# A minibinder against Cmr5 from Rhodospirillales

The surface covered by this binder is a largely helical patch on Cmr5, a protein associated with the CRISPR type III-B/RAMP module. It combines a helical stretch near the start of the target chain with another near the end, which runs into a glycine-rich, acidic tail.

Target sequence: MTSPSPGPDLAQRRAQHALNAIKAYRDASTSEVPDKQKKAYAGYVKSLPAAIVMNGLGQALATELAQGKKDTAKGQGGLSPDAHQQIYRHVQDWLCGSDPQAPFRDAGNGTTMLLERLYASDQTTYLRAQAEALLYLGWLKKFANALLGGGDEE

Starting binder, 83 residues: GRVLTEPEEDRALVLLAMLIDMLEREQGEEVEDAAERELFAIVRSPEEDREEAIRAVMDRLAGEIGFRERHAAEFDALDAVLQ

Here is the predicted structure of the unmutated complex.
């Protein structure tokens, strides 16, 4: 008669993926991710959506990577100790991940894979990826503020 | 309140965050800090108190005229998680 609700829709999966990402970053040991960087993440992620709207997704993400420390270990499947790098990685993991509706589904996990796919995209694909990134960043912002301590420097 | 398992807490927080976001959009975007403060208070609570804290926010949201009816699927899913 009454059946259970269907499984989560894209909007729920997007929010869930963001929560999982923030919890993993929050729960990393201090030796893997310094507490100062966890706090900085919350501050930096607030600025990224506006940068995307003004400069486009590719440019905003390239700028995010450039602001991070270049000697940070990456590509090990672990967390970046640099918050700028980690924000880029979180957006990449969603857009290039395994969700059936990911814009670059199953694209792989190379250090700059998302930028490479964006560069190769036609305009329709690029704009779809940008819209999805903005929705995902909305959730990253909310959960980072809630779980990583608000990001208030002063 | 009972201690929620990690998957239960995660699903409850997702549903609650979605409900808060929906209410903010229906009322305009004036009060973003309020939503984040509510989520922060829950995750700050001891594990044994989180079910009750989630329920309190849920009850506050349900007090907005017509809101529970407009978003019954999300409220029902949240009730199911919390039992």

In the starting design, the binder's first helix laid Val14, Ala17 and Met18 across target residues that included Ala15, Leu19, Trp139 and Phe143, while its Glu6 and Asp10 formed salt bridges with target Lys23. The second helix met the target at Lys142, Asn145, Ala146 and Leu147.

All structures and binding effects described here were computed, and none is an experimental observation. Each variant was a single binder mutation made on the best design so far, called the template, and was compared with it.

## 1. E36K

E36K was predicted to bind worse than the starting design. Glu36, on the binder's second helix, had packed against target Lys142 and Asn145 and hydrogen-bonded to the latter. Lysine only grazed Asn145, and binder Asp10 also lost its packing against target Lys23. Placing a positive charge near the target's lysines probably added to the cost.

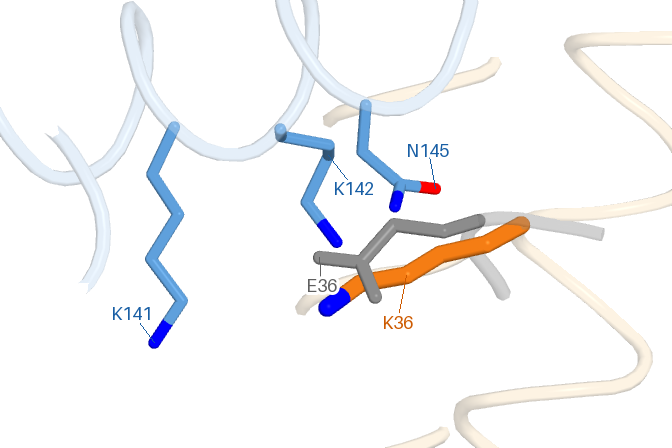
The E36K mutation beside target Lys141, Lys142 and Asn145, with the old side chain in gray, the new one in orange and target residues in blue. Here and below, any dashes link polar atoms that lie close in one sampled model; only those that persist from model to model count as bonds in the text.

## 2. E36R

E36R made a poorer predicted binder. Arginine packed on target Asn145 and reached Asp152 in the tail for a salt bridge, but gave up the hydrogen bond to Asn145 and the contact with Lys142. The new ion pair apparently could not replace what the acid had supplied, and Glu36 stayed.

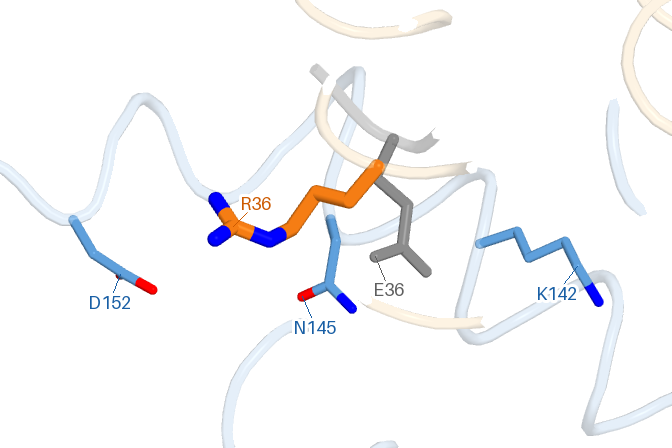
Close-up of E36R with target Lys142, Asn145 and Asp152.

## 3. L15R

L15R was expected to help, and it became the template. Leucine and arginine at this first-helix position both merely brushed target Gln12, and binder Arg11 lost its hydrogen bond to that residue, so the contacts did not explain the gain. A polar side chain may simply suit this edge of the interface better than a greasy one.

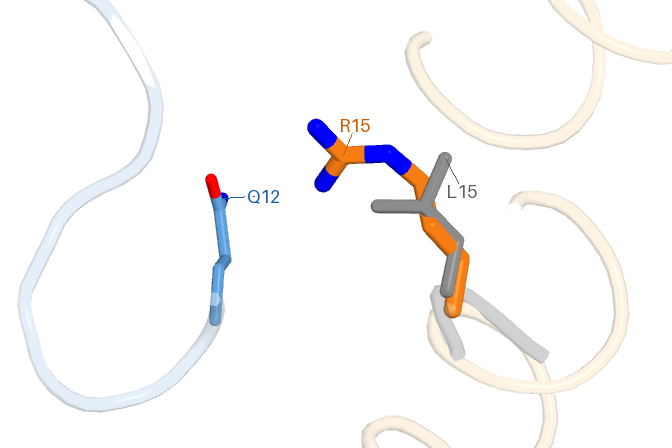
Position 15 in the L15R variant, shown with target Gln12.

## 4. F40R

F40R was predicted to bind far better and was carried forward alongside Arg15. Phe40, on the second helix, had packed against target Ala146. Arginine kept that contact and added a hydrogen bond to the backbone of target Asn145. Backbone carbonyls at the end of a helix often lack partners, so the gain plausibly came from offering a donor that phenylalanine could not.

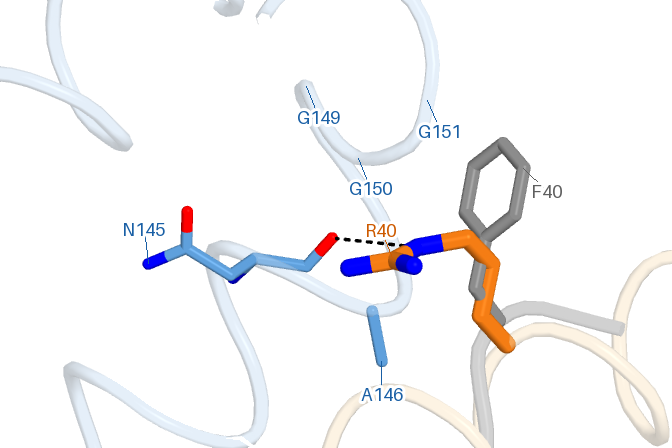
The F40R mutation near target Asn145, Ala146 and Gly149 to Gly151.

## 5. R40Y

R40Y was expected to hurt. Tyrosine packed against target Ala146 and Gly150, but the hydrogen bond to the Asn145 backbone disappeared. Extra contact with the glycine loop seemed a poor exchange for a bond to the helix end, and the template kept its arginine.

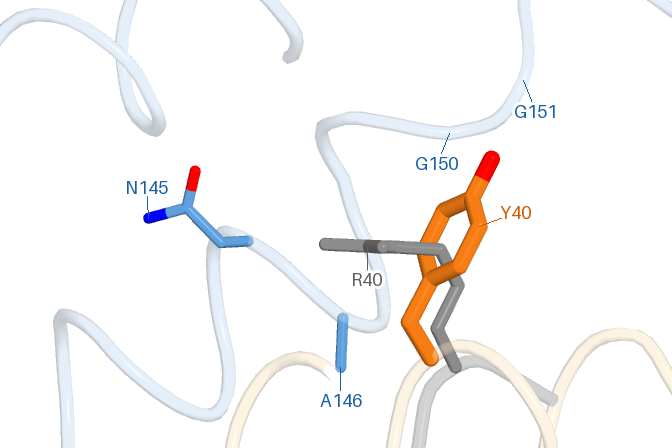
R40Y shown against target Asn145, Ala146, Gly150 and Gly151.

## 6. R44K

R44K left predicted binding about the same. Arg44, one helical turn beyond binder position 40, had only skimmed target Gly150 and Gly151, and lysine skimmed Glu153 instead. Neither engaged the tail firmly, which fitted the lack of effect. The template was unchanged.

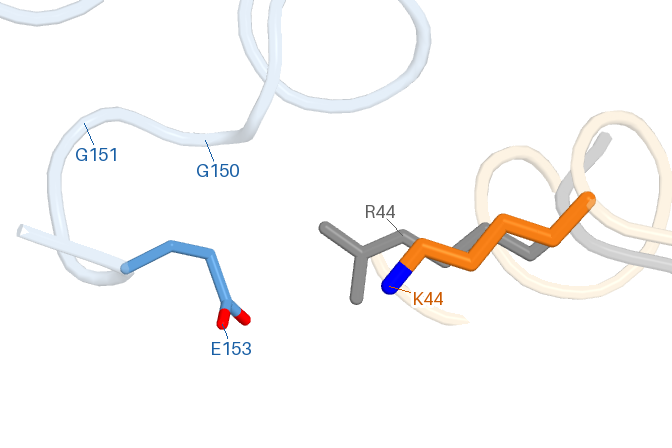
View of R44K with target Gly150, Gly151 and Glu153.

## 7. A35E

A35E was a comparable predicted binder and was not adopted. Ala35, on the second helix, had packed against target Lys142; glutamate preserved this and added a salt bridge to the same lysine. An exposed ion pair can gain little once both charges have shed some water, which may be why it brought no advantage.

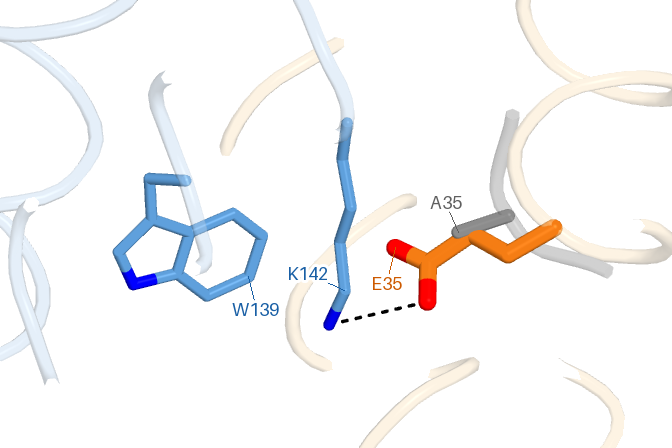
The A35E mutation next to target Trp139 and Lys142.

## 8. L39A

L39A was predicted to bind worse. Leu39 had reached from the binder's second helix to pack on target Phe143, whereas alanine made only faint contact with Ala146. Shortening the side chain likely left the aromatic ring less well covered, so leucine was retained.

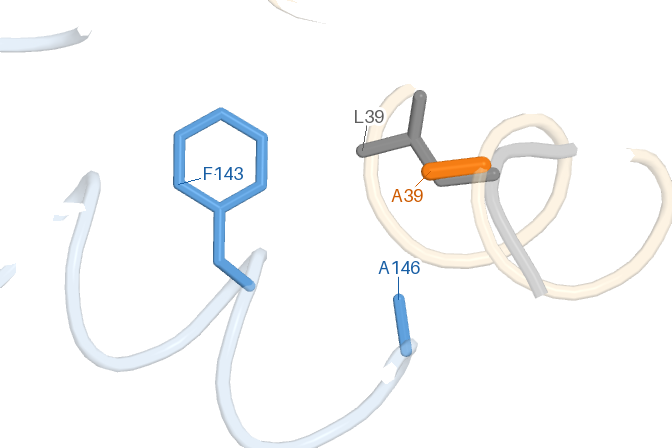
Close-up of L39A with target Phe143 and Ala146.

## 9. R40W

R40W gave a poorer predicted binder. Tryptophan packed on target Ala146 and Gly150 and hydrogen-bonded to the backbone of Gly149, in the loop, instead of Asn145, in the helix. Elsewhere, binder Glu24 gained a salt bridge to target Lys142 and binder Glu36 a hydrogen bond to Asn145, but binder Ala35 and Leu39 lost their packing on Lys142 and Phe143, respectively. The bulky ring may have displaced the second helix, and a bond to the loop appeared not to compensate.

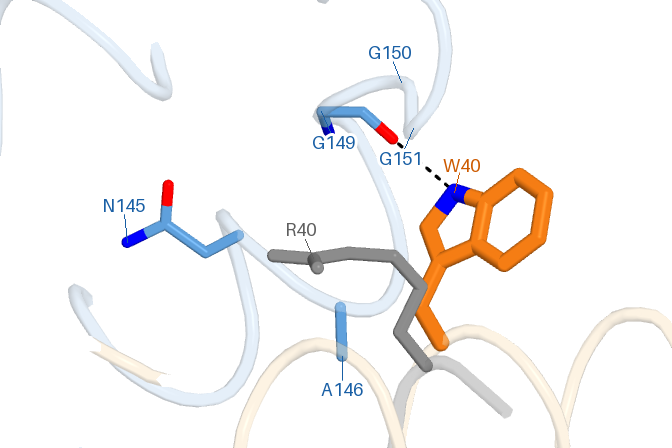
R40W alongside target Asn145, Ala146 and Gly149 to Gly151.

## 10. V14L

V14L was expected to hurt binding. Val14, on the first helix, had nestled against target Ala15, Gln16 and Leu19. Leucine kept the first two but lost Leu19, while binder Glu36 picked up a salt bridge to target Lys141. The longer side chain was no less hydrophobic, which suggested that the compact shape of valine mattered here.

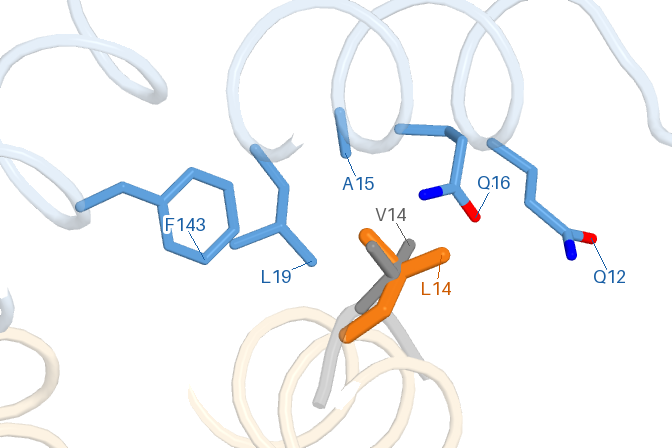
The V14L mutation among target Gln12, Ala15, Gln16, Leu19 and Phe143.

## 11. A35V

A35V was a better predicted binder, and Val35 joined Arg15 and Arg40 in the template. Like alanine, valine packed against target Lys142, with no new partner to account for the gain. Its additional methyl groups may have covered the hydrocarbon stem of the lysine more fully. Set beside the neutral result for glutamate, this suggested that nonpolar contact was worth more than charge pairing at this position.

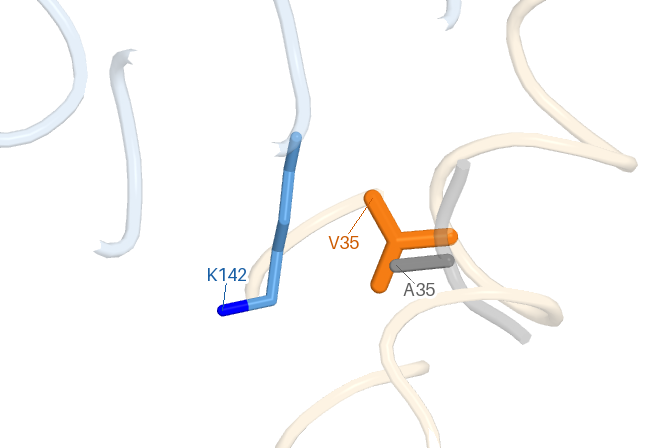
Position 35 in the A35V variant, shown with target Lys142.

## 12. E36N

E36N was predicted to bind worse. In this template, Glu36 packed only on target Asn145. Asparagine touched both Asn145 and Lys142, and binder Asp21 gained a salt bridge to Lys142, so the contacts alone did not explain the decline. All the replacements tried at position 36 removed a negative charge, which pointed to a useful attraction between the glutamate and nearby target Lys141 and Lys142.

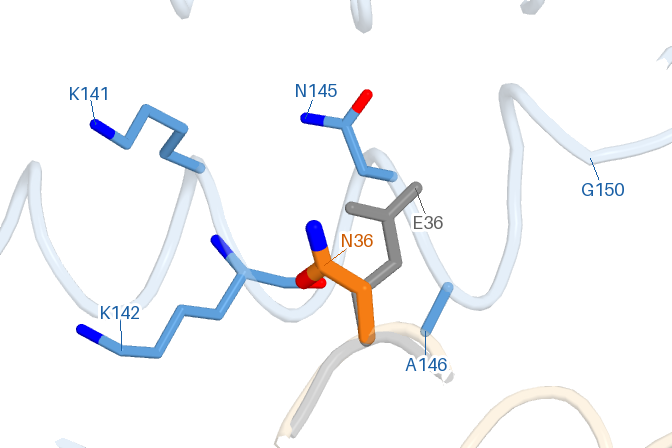
E36N shown with target Lys141, Lys142, Asn145, Ala146 and Gly150.

## 13. R44S

R44S made no appreciable difference to predicted binding. Arg44 had been in glancing contact with the target's tail from Gly151 to Glu154, and serine made no lasting contact at all. Binder Asp21 gained a salt bridge to target Lys142. The long basic side chain seemed dispensable, but without an improvement the template stood.

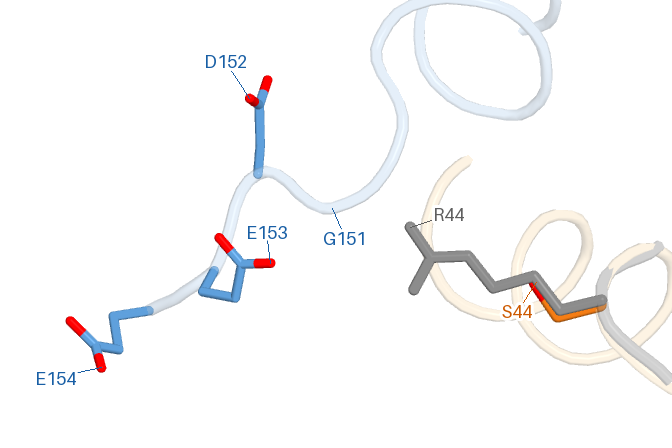
View of R44S near target Gly151, Asp152, Glu153 and Glu154.

## 14. R44E

R44E was expected neither to help nor to hurt. Glutamate lightly touched target Gly150 and Gly151, where arginine had brushed the acidic end of the tail. Even reversing the charge was tolerated, perhaps because the tail was mobile enough to move aside. Arg44 remained.

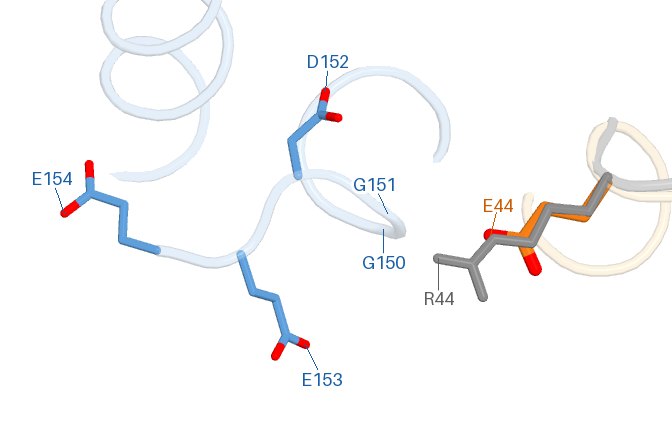
The R44E mutation beside the target's tail, Gly150 to Glu154.

## 15. R15K

R15K was predicted to bind about as well as the template and did not replace it. Lysine formed a hydrogen bond to target Gln12, which arginine had hardly contacted. Since that bond brought no gain, the advantage over the original leucine may have lain in polarity or positive charge more generally.

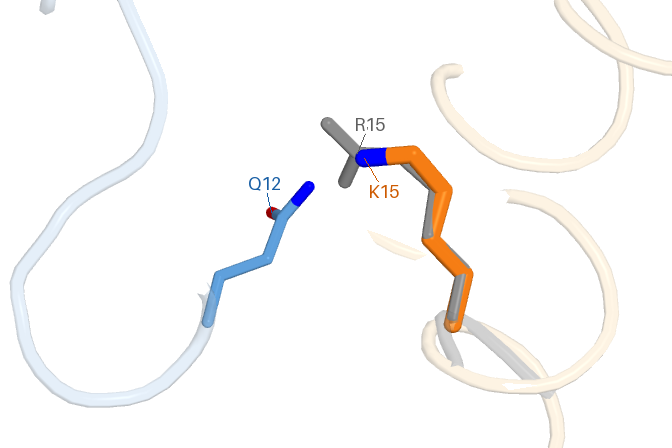
Close-up of R15K with target Gln12.

## 16. R40H

R40H was an equivalent predicted binder, so Arg40 stayed. Histidine packed on target Ala146 and hydrogen-bonded to its backbone, one residue along from arginine's partner, Asn145. Arginine and histidine thus both bonded to the end of the target helix, whereas phenylalanine, tyrosine and tryptophan did not. That bond, more than a full positive charge, seemed to distinguish the favored side chains.

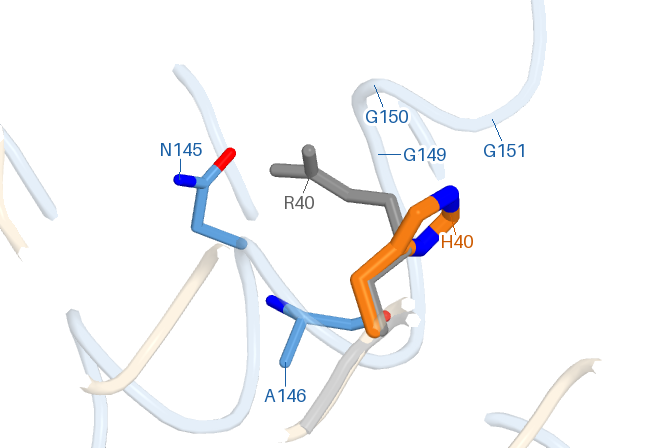
R40H shown against target Asn145, Ala146 and Gly149 to Gly151.

## 17. E32K

E32K was expected to hurt and was not kept. Glu32, on the second helix, had no persistent target contact, but lysine brought a like charge close to target Lys141. Binder Val35 and Leu39 lost their packing on target Lys142 and Phe143, although binder Glu24 gained a salt bridge to Lys142 and binder Val43 packed on target Leu147. Repulsion may have shifted the helix, showing how a position without direct contacts could still matter.

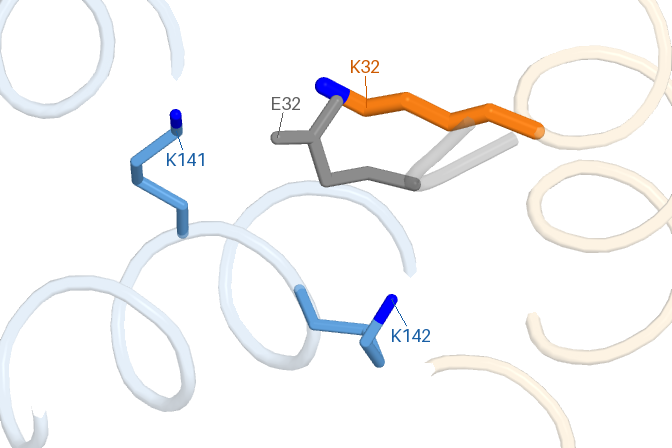
The E32K mutation near target Lys141 and Lys142.

## The final design

The best design overall was the template from variant 11, carrying L15R+A35V+F40R. It was predicted to bind far better than the starting design, with a confidently modelled interface. The largest single step came from F40R.

Final sequence: GRVLTEPEEDRALVRLAMLIDMLEREQGEEVEDAVERELRAIVRSPEEDREEAIRAVMDRLAGEIGFRERHAAEFDALDAVLQ

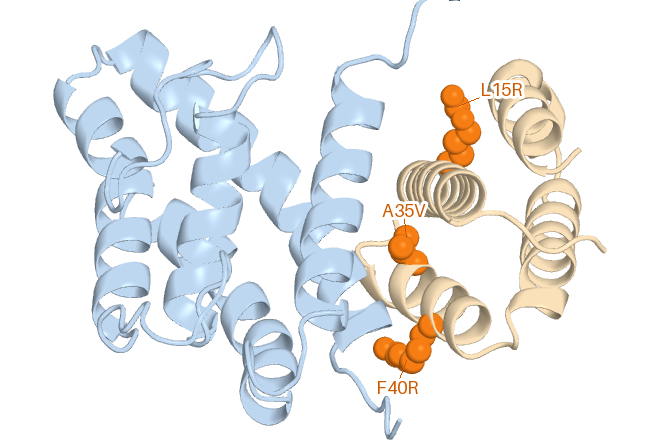
The final complex, with the target in pale blue, the binder in pale orange and the side chains that differ from the start as orange spheres.

## What this target wants from a binder

The predictions favored a nonpolar center on the target patch formed by Ala15, Leu19, Trp139 and Phe143. Binder Val14, Ala17, Met18 and Leu39 covered it, and both lengthening Val14 to leucine and trimming Leu39 to alanine were expected to hurt. At the margins, binder Asp21 packed on target Trp139, and binder Glu6 and Asp10 paired with target Lys23, though Glu6 also lay near the like-charged target Asp27. Positions 6, 10, 17, 18 and 21 were never varied, so their roles rested on modelled contacts alone.

The strongest predicted preference was at binder position 40, for arginine or histidine, which could pack on target Ala146 while hydrogen-bonding to the backbone at the helix end. Around target Lys141 and Lys142, the predictions favored valine at binder position 35 and glutamate at 36. Position 15 did better with arginine or lysine than with leucine, while position 44 accepted basic, acidic and small polar side chains alike.

The choices to avoid, according to the predictions, were phenylalanine, tyrosine or tryptophan at binder position 40, loss of the acid at 36, and lysine at 32. An added salt bridge or hydrogen bond did not by itself improve predicted binding, and contacts with the target's tail offered no evident reward.